Q: The target is a DUF1971 domain-containing protein from Erythrobacteraceae.

Target sequence: MVSGRPKALPDGTAPYRSLGPFGPSDLPSGLLRRHRLAEGVWGLLRLQAGRVVFVWEDGSEEREELTAPAELVVPPQVPHHLEVEGDFSIALTFHR

Starting binder: MSFEERFREVLERYEDTEDFIAFAREARREFRSPEELREFIELAYALASEEAAEKLERALRALQ

The two are predicted to dock like this:
Amino acid sequence: MVSGRPKALPDGTAPYRSLGPFGPSDLPSGLLRRHRLAEGVWGLLRLQAGRVVFVWEDGSEEREELTAPAELVVPPQVPHHLEVEGDFSIALTFHR
Amino acid sequence: MSFEERFREVLERYEDTEDFIAFAREARREFRSPEELREFIELAYALASEEAAEKLERALRALQ
């Protein structure tokens, strides 16, 4: 089901680290390759400027185009990567 | 130095090394508290490739 992606962080989780904002010059390169959050860790991707594509790698290969301002909830252990072109600003907050 | 800067410096120094035990020892030395080390591992999964993060985690476990 393509619409089964989480839309909100689970109740009871709390933020514990914020990183960024990152632009083209300092985005960690691992984000452009297959990666996944650790067990129990949820991510909130906040796109503050520009456009990026979030690609799910859980067999669906679903692509989500994000245009700022946008947020995307990233669940634990689900592989994904970003595709970027041009200018952008991304902030990440991790919850557990 | 920020946690993120320490993470990137550690990872970059050993990124192309075959000596993953030395890499894990450096990480354990840099992030001495259990809380910081756990967060370093979580950040490795979040900001590095899955392959690199899994190698780091395995090496840390092997150090006993």
């Amino acid at each position: 089901m393509v619409s089964g992606r989480p839309k909100a962080l689970p109740d009871g989780t709390a933020p514990y680290r914020s990183l960024g904002p990152f632009g083209p010059s300092d985005l960690p390169s691992g984000l452009l390759r297959r990666h996944r959050l650790a067990e129990g860790v949820w991510g909130l991707l906040r796109l503050q400027a520009g456009r990026v594509v979030f690609v799910w790698e859980d067999g669906s290969e679903e692509r989500e185009e994000l245009t700022a301002p946008a947020e995307l909830v990233v669940p634990p252990q689900v592989p994904h990567h970003l595709e970027v072109e041009g200018d952008f600003s991304i902030a990440l907050t991790f919850h557990r | 130095m920020s946690f993120e800067e320490r993470f990137r410096e550690v990872l970059e120094r050993y990124e192309d090394t075959e000596d993953f035990i030395a890499f894990a020892r450096e990480a354990r030395r840099e992030f001495r508290s259990p809380e910081e080390l756990r967060e370093f591992i979580e950040l490795a999964y979040a900001l590095a490739s899955e392959e690199a993060a899994e190698k780091l985690e395995r090496a840390l476990r092997a150090l006993q």

All structures and outcomes here come from computation, not measurement.

What happens on changing the binder's arginine 8 to valine and glutamate 42 to aspartate?

A: Predicted binding is essentially unchanged, so neither swap is kept. Position 8, in helix 1, only grazes the target either way. In helix 3, the shorter Asp42 loses the hydrogen bond to target Tyr16 but keeps the salt bridge to Arg96.

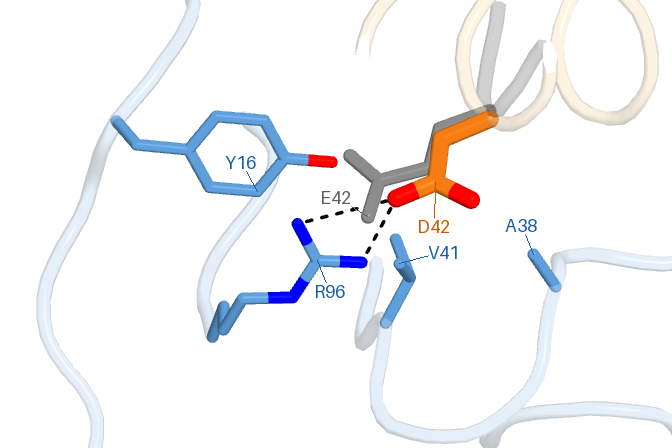
Glutamate 42 to aspartate, with the old side chain gray, the new one orange, and target Tyr16, Ala38, Val41 and Arg96 blue. The close-ups each come from a single predicted structure, whose polar contacts are dashed; the description keeps to bonds found in a majority of the models.

Q: What about glutamate 50 to aspartate, in helix 4?

A: Predicted affinity decreases. Asp50 retains the backbone hydrogen bond to target Arg34 and the salt bridges to Arg34 and Arg36. However, binder Glu54 loses its own bridge to Arg36, which may contribute.

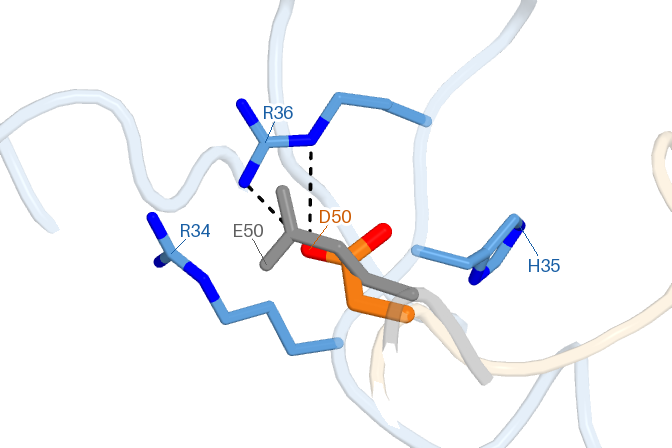
Glutamate 50 to aspartate, with target Arg34, His35 and Arg36.

Q: And glutamate 50 to arginine?

A: This is predicted to be highly damaging, and no reliable complex emerges. A positive charge replaces the acid that paired with target Arg34 and Arg36, so repulsion is a likely cause.

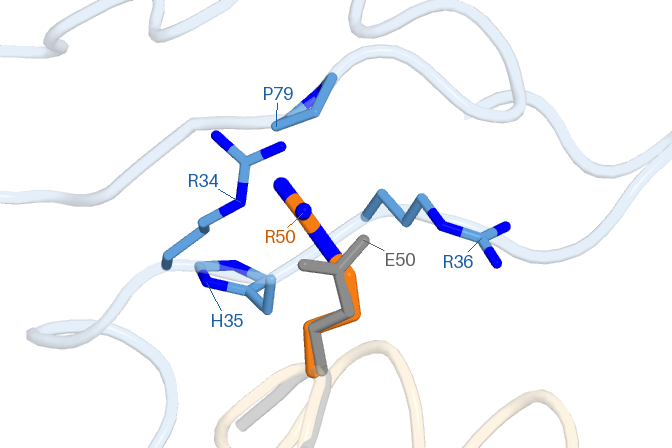
Glutamate 50 to arginine, overlaid on the earlier pose beside target Arg34, His35, Arg36 and Pro79.

Q: How does glutamate 42 to isoleucine fare with alanine 48 to glycine?

A: Predicted binding is sharply reduced, and the binder's placement becomes uncertain. Isoleucine cannot reproduce Glu42's polar bonds to target Tyr16 and Arg96. Glycine may also loosen the loop after helix 3, where Ala48 brushed target Gly30 and His35. Either swap could be responsible.

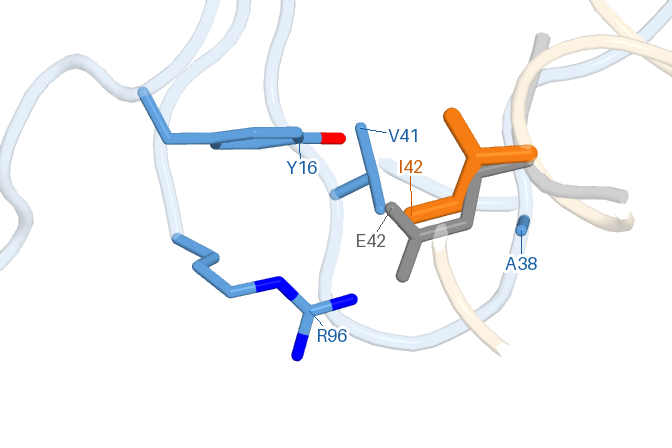
Glutamate 42 to isoleucine, overlaid on the earlier pose beside target Tyr16, Ala38, Val41 and Arg96.

Q: What does tyrosine 45 to arginine do in helix 3?

A: Predicted affinity increases, and this variant becomes the current lead. Both side chains rest against target Ala38. Binder Phe7 now reaches target Leu19, while some contacts with target Ala38 and Arg36 disappear elsewhere, so the gain has no clear explanation.

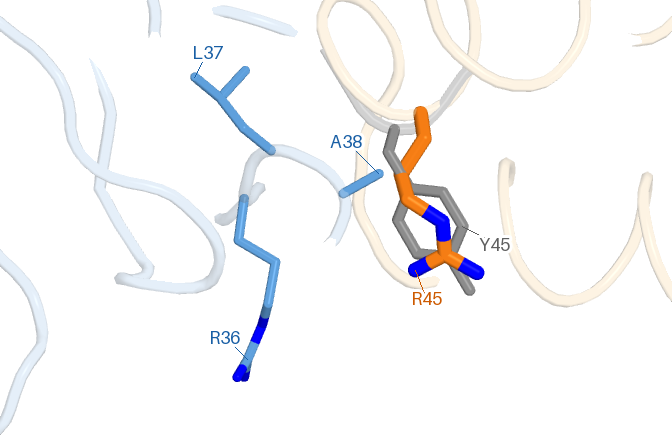
Tyrosine 45 to arginine, with target Arg36, Leu37 and Ala38.

Q: What about glutamate 39 to aspartate with leucine 47 to isoleucine, both in helix 3?

A: The variant is expected to be a much stronger binder, and both swaps enter the current lead. Glu39 formed a salt bridge with target Arg17, whereas Asp39 also pairs with Arg96 and lies against Tyr16. Ile47 keeps leucine's hydrophobic contacts with target Leu19, Pro28 and Leu31, adding a backbone hydrogen bond to Leu31. The helix may sit more snugly, though neither swap can be credited alone.

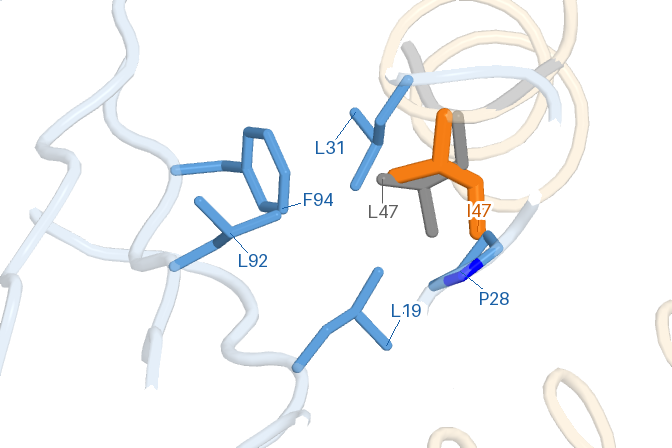
Leucine 47 to isoleucine, with target Leu19, Pro28, Leu31, Leu92 and Phe94.

Q: Suppose arginine 38 goes to glutamine and aspartate 39 to proline?

A: Predicted affinity decreases steeply, leaving no trustworthy pose. Glutamine removes a positive charge near target Arg96, which might seem useful. But proline removes Asp39's salt bridges to target Arg17 and Arg96 and may distort helix 3. The two effects cannot be separated.

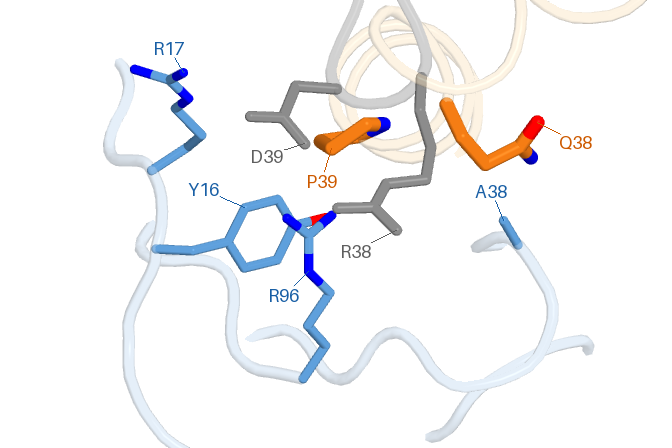
Arginine 38 to glutamine and aspartate 39 to proline, overlaid on the earlier pose beside target Tyr16, Arg17, Ala38 and Arg96.

Q: How does glutamate 50 to aspartate do in the current lead?

A: It is predicted to be harmful. Asp50 still pairs with target Arg34 and Arg36, but backbone hydrogen bonds from binder Ala46 to target His35 and from binder Ile47 to target Leu31 vanish. In this setting, the shorter acid may tug its neighbors out of position.

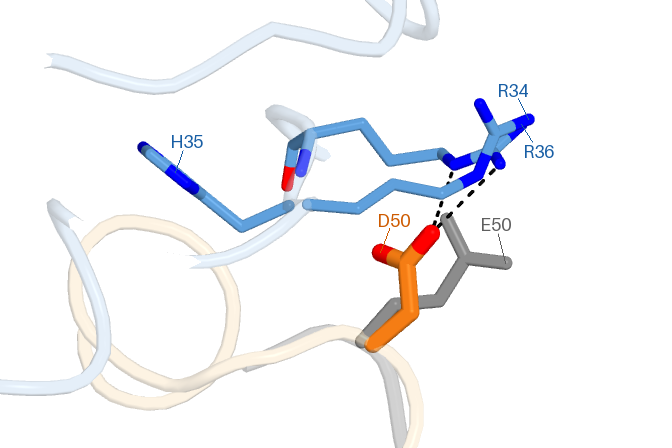
Glutamate 50 to aspartate, with target Arg34, His35 and Arg36.

Q: And leucine 43 to phenylalanine, in the middle of helix 3?

A: A much weaker binder is expected. Leu43 nestles among target Tyr16, Arg17, Leu19 and Phe94, while Phe43 loses touch with Tyr16 and Phe94. The site seems to need leucine's shape as well as its hydrophobicity.

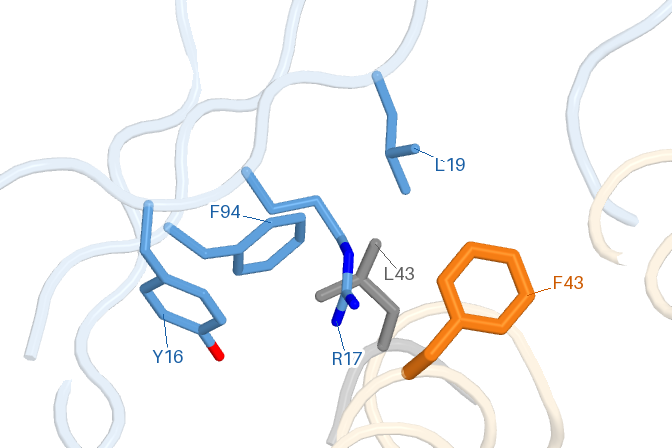
Leucine 43 to phenylalanine, with target Tyr16, Arg17, Leu19 and Phe94.

Q: What follows from alanine 46 to glutamine, a turn further along?

A: Predicted binding is greatly reduced, with no dependable docking. Ala46 sits against target Phe94 and makes a backbone hydrogen bond to His35. Such a close fit probably leaves no room for a longer, polar side chain.

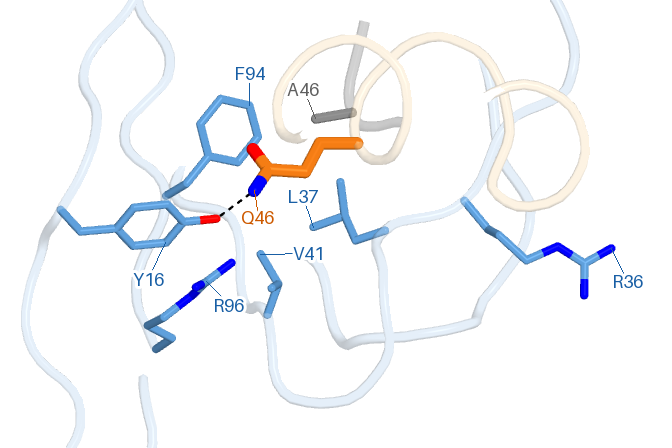
Alanine 46 to glutamine, with target Tyr16, Arg36, Leu37, Val41, Phe94 and Arg96.

Q: What about arginine 38 to histidine?

A: The swap is predicted to be very damaging. Arg38 lay against target Arg96 despite their shared charge, whereas His38 finds no lasting partner. The binder shifts, and helix 3 loses contacts with target Tyr16, Ala38 and Val41. Arginine's long side chain may offer packing that outweighs the repulsion.

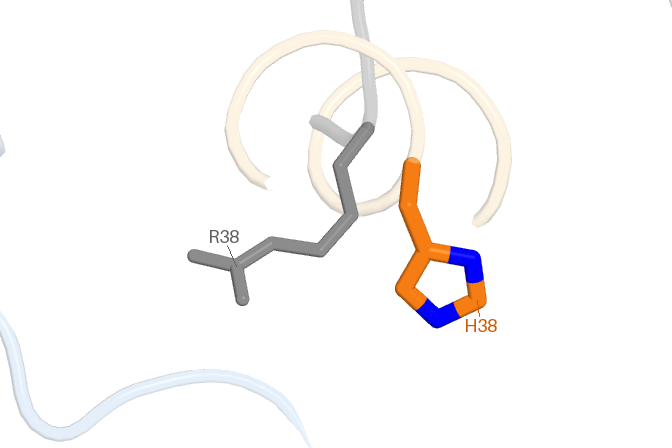
Arginine 38 to histidine, with the old binder overlaid on the new pose and no target residue near enough to draw.

Q: How about leucine 43 to isoleucine plus glutamate 50 to histidine?

A: Predicted affinity decreases markedly, and the binder moves. Ile43 merely skims target Leu19, and His50 gives up the bonds to target Arg34 and Arg36. Both a hydrophobic and a charged anchor are disturbed, so the blame cannot be divided.

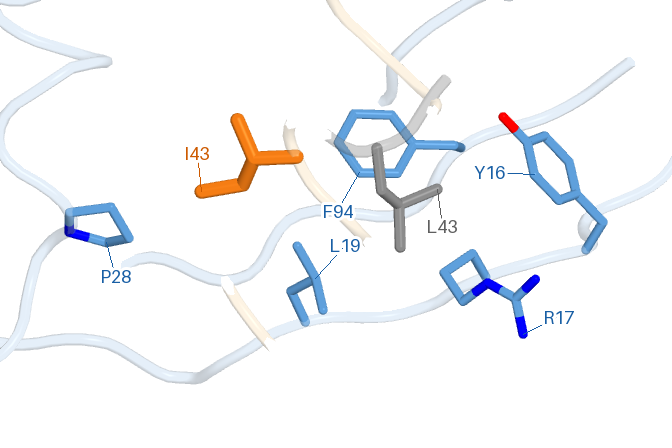
Leucine 43 to isoleucine, with target Tyr16, Arg17, Leu19, Pro28 and Phe94.

Q: What does phenylalanine 3 to leucine do in helix 1?

A: It is predicted to be severely harmful, and the model finds no convincing complex. Phe3 lies against target Arg17. An aromatic face can attract arginine's positive charge in a way leucine cannot, though the ring might also support the binder's fold.

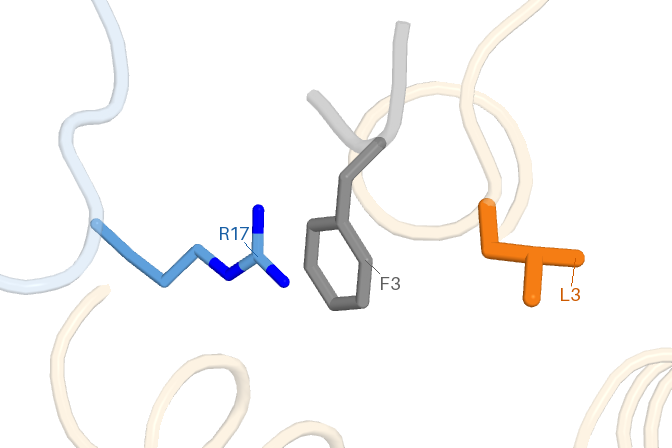
Phenylalanine 3 to leucine, overlaid on the earlier pose beside target Arg17.

Q: And alanine 48 to leucine, in the loop after helix 3?

A: This is predicted to be advantageous and joins the current lead. Like alanine, Leu48 only brushes target Gly30 and His35, so the benefit may be indirect. Binder Leu11 gains contact with target Pro28, and binder Asp16 takes over from Glu15 in hydrogen bonding to target Ser29. Meanwhile, binder Ala46 loses its bond to target His35, and binder Ile47 parts from target Leu19.

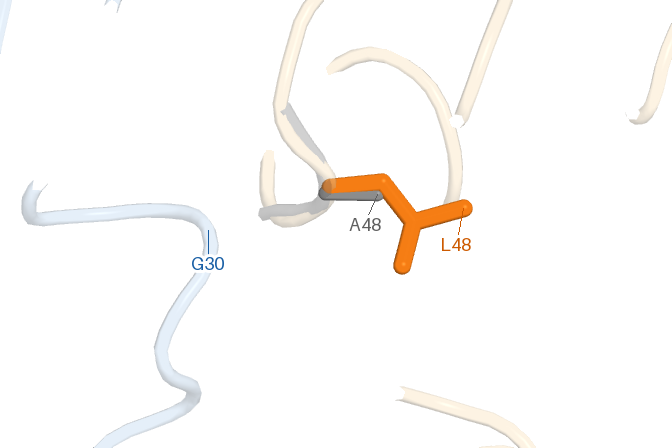
Alanine 48 to leucine, with target Gly30.

Q: What if isoleucine 47 returns to leucine?

A: Predicted binding is about the same, so Ile47 stays. Both touch target Pro28 and Leu31. Leucine also reaches Leu19, while binder Glu50 loses its salt bridge to target Arg34. This hints that Asp39 mattered more in the earlier pair, although the background has since changed.

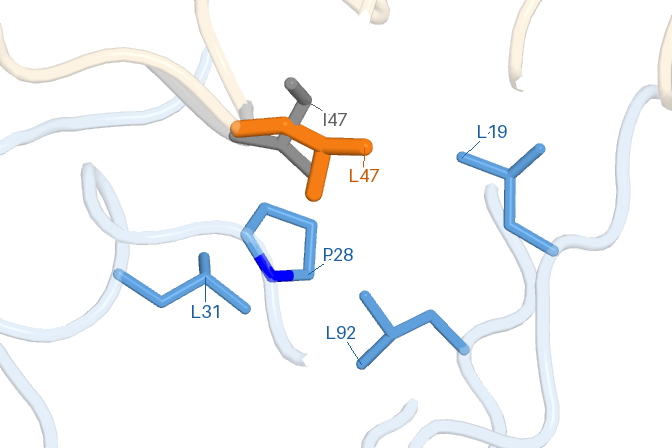
Isoleucine 47 to leucine, with target Leu19, Pro28, Leu31 and Leu92.

Q: What about glutamate 50 to aspartate with Leu48 present?

A: Here it is predicted to be tolerated, without a gain, so Glu50 remains. The salt bridges to target Arg34 and Arg36 persist, and this time no contacts are lost elsewhere. The cost of shortening this acid apparently depends on its surroundings.

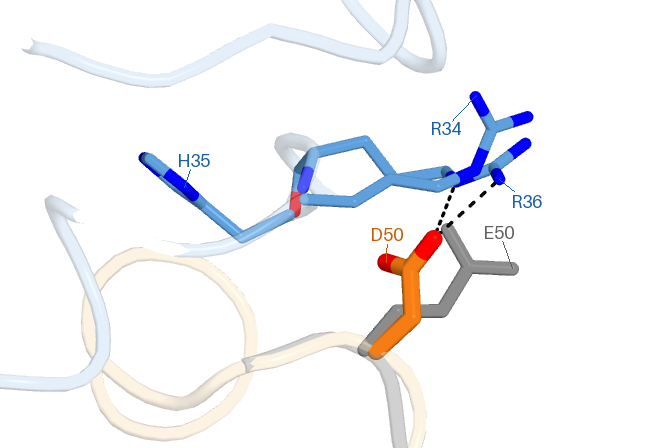
Glutamate 50 to aspartate, with target Arg34, His35 and Arg36.

Q: And isoleucine 21 to methionine, in helix 2?

A: The swap is predicted to be harmless but no better, and it is not kept. Neither side chain has a persistent contact with the target, which probably explains the indifference.

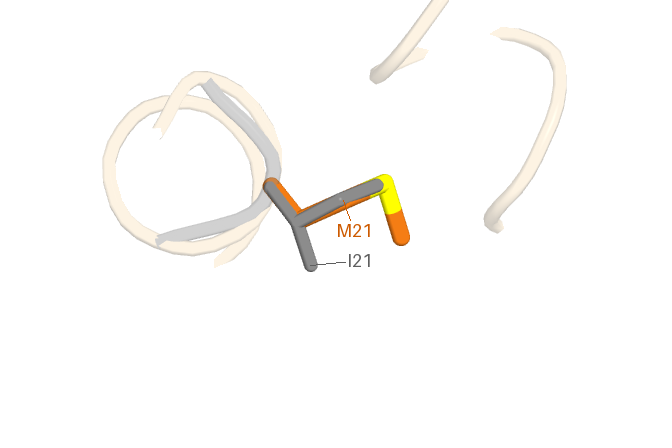
Isoleucine 21 to methionine, with no target residue near enough to draw.

Q: Which design comes out best?

A: The one carrying glutamate 39 to aspartate, tyrosine 45 to arginine, leucine 47 to isoleucine and alanine 48 to leucine. It is expected to be a much stronger binder than the start, and its interface is modelled with confidence.

Final sequence: MSFEERFREVLERYEDTEDFIAFAREARREFRSPEELRDFIELARAILSEEAAEKLERALRALQ

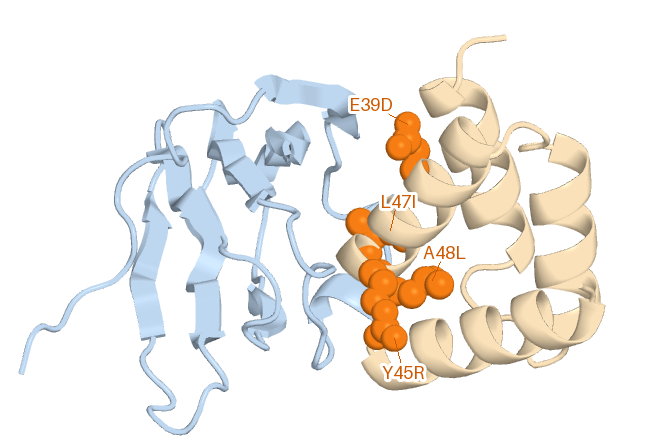
The final complex, with the target pale blue, the binder pale orange and the changed side chains as orange spheres.

Q: What does this target want from a binder?

A: The predictions favor a closely fitting hydrophobic face on helix 3, flanked by acids. On that face, binder Leu43 meets target Leu19 and Phe94, a small Ala46 fits against Phe94, and isoleucine or leucine at 47 covers target Pro28 and Leu31.

The acids answer the target's arginines: binder Asp39 pairs with Arg17 and Arg96, Glu42 with Arg96, and Glu50 with Arg34 and Arg36. Glutamate is the safer choice at 50. The predictions also favor keeping the binder's Phe3 and Arg38, and prefer Arg45 and Leu48 for less evident reasons.

In the binder, they argue against a positive charge at 50, an aromatic ring at 43, a long polar side chain at 46, leucine at 3 and histidine at 38. Proline at 39, isoleucine at 42 or 43 and histidine at 50 are also suspect, though each appears only alongside another swap.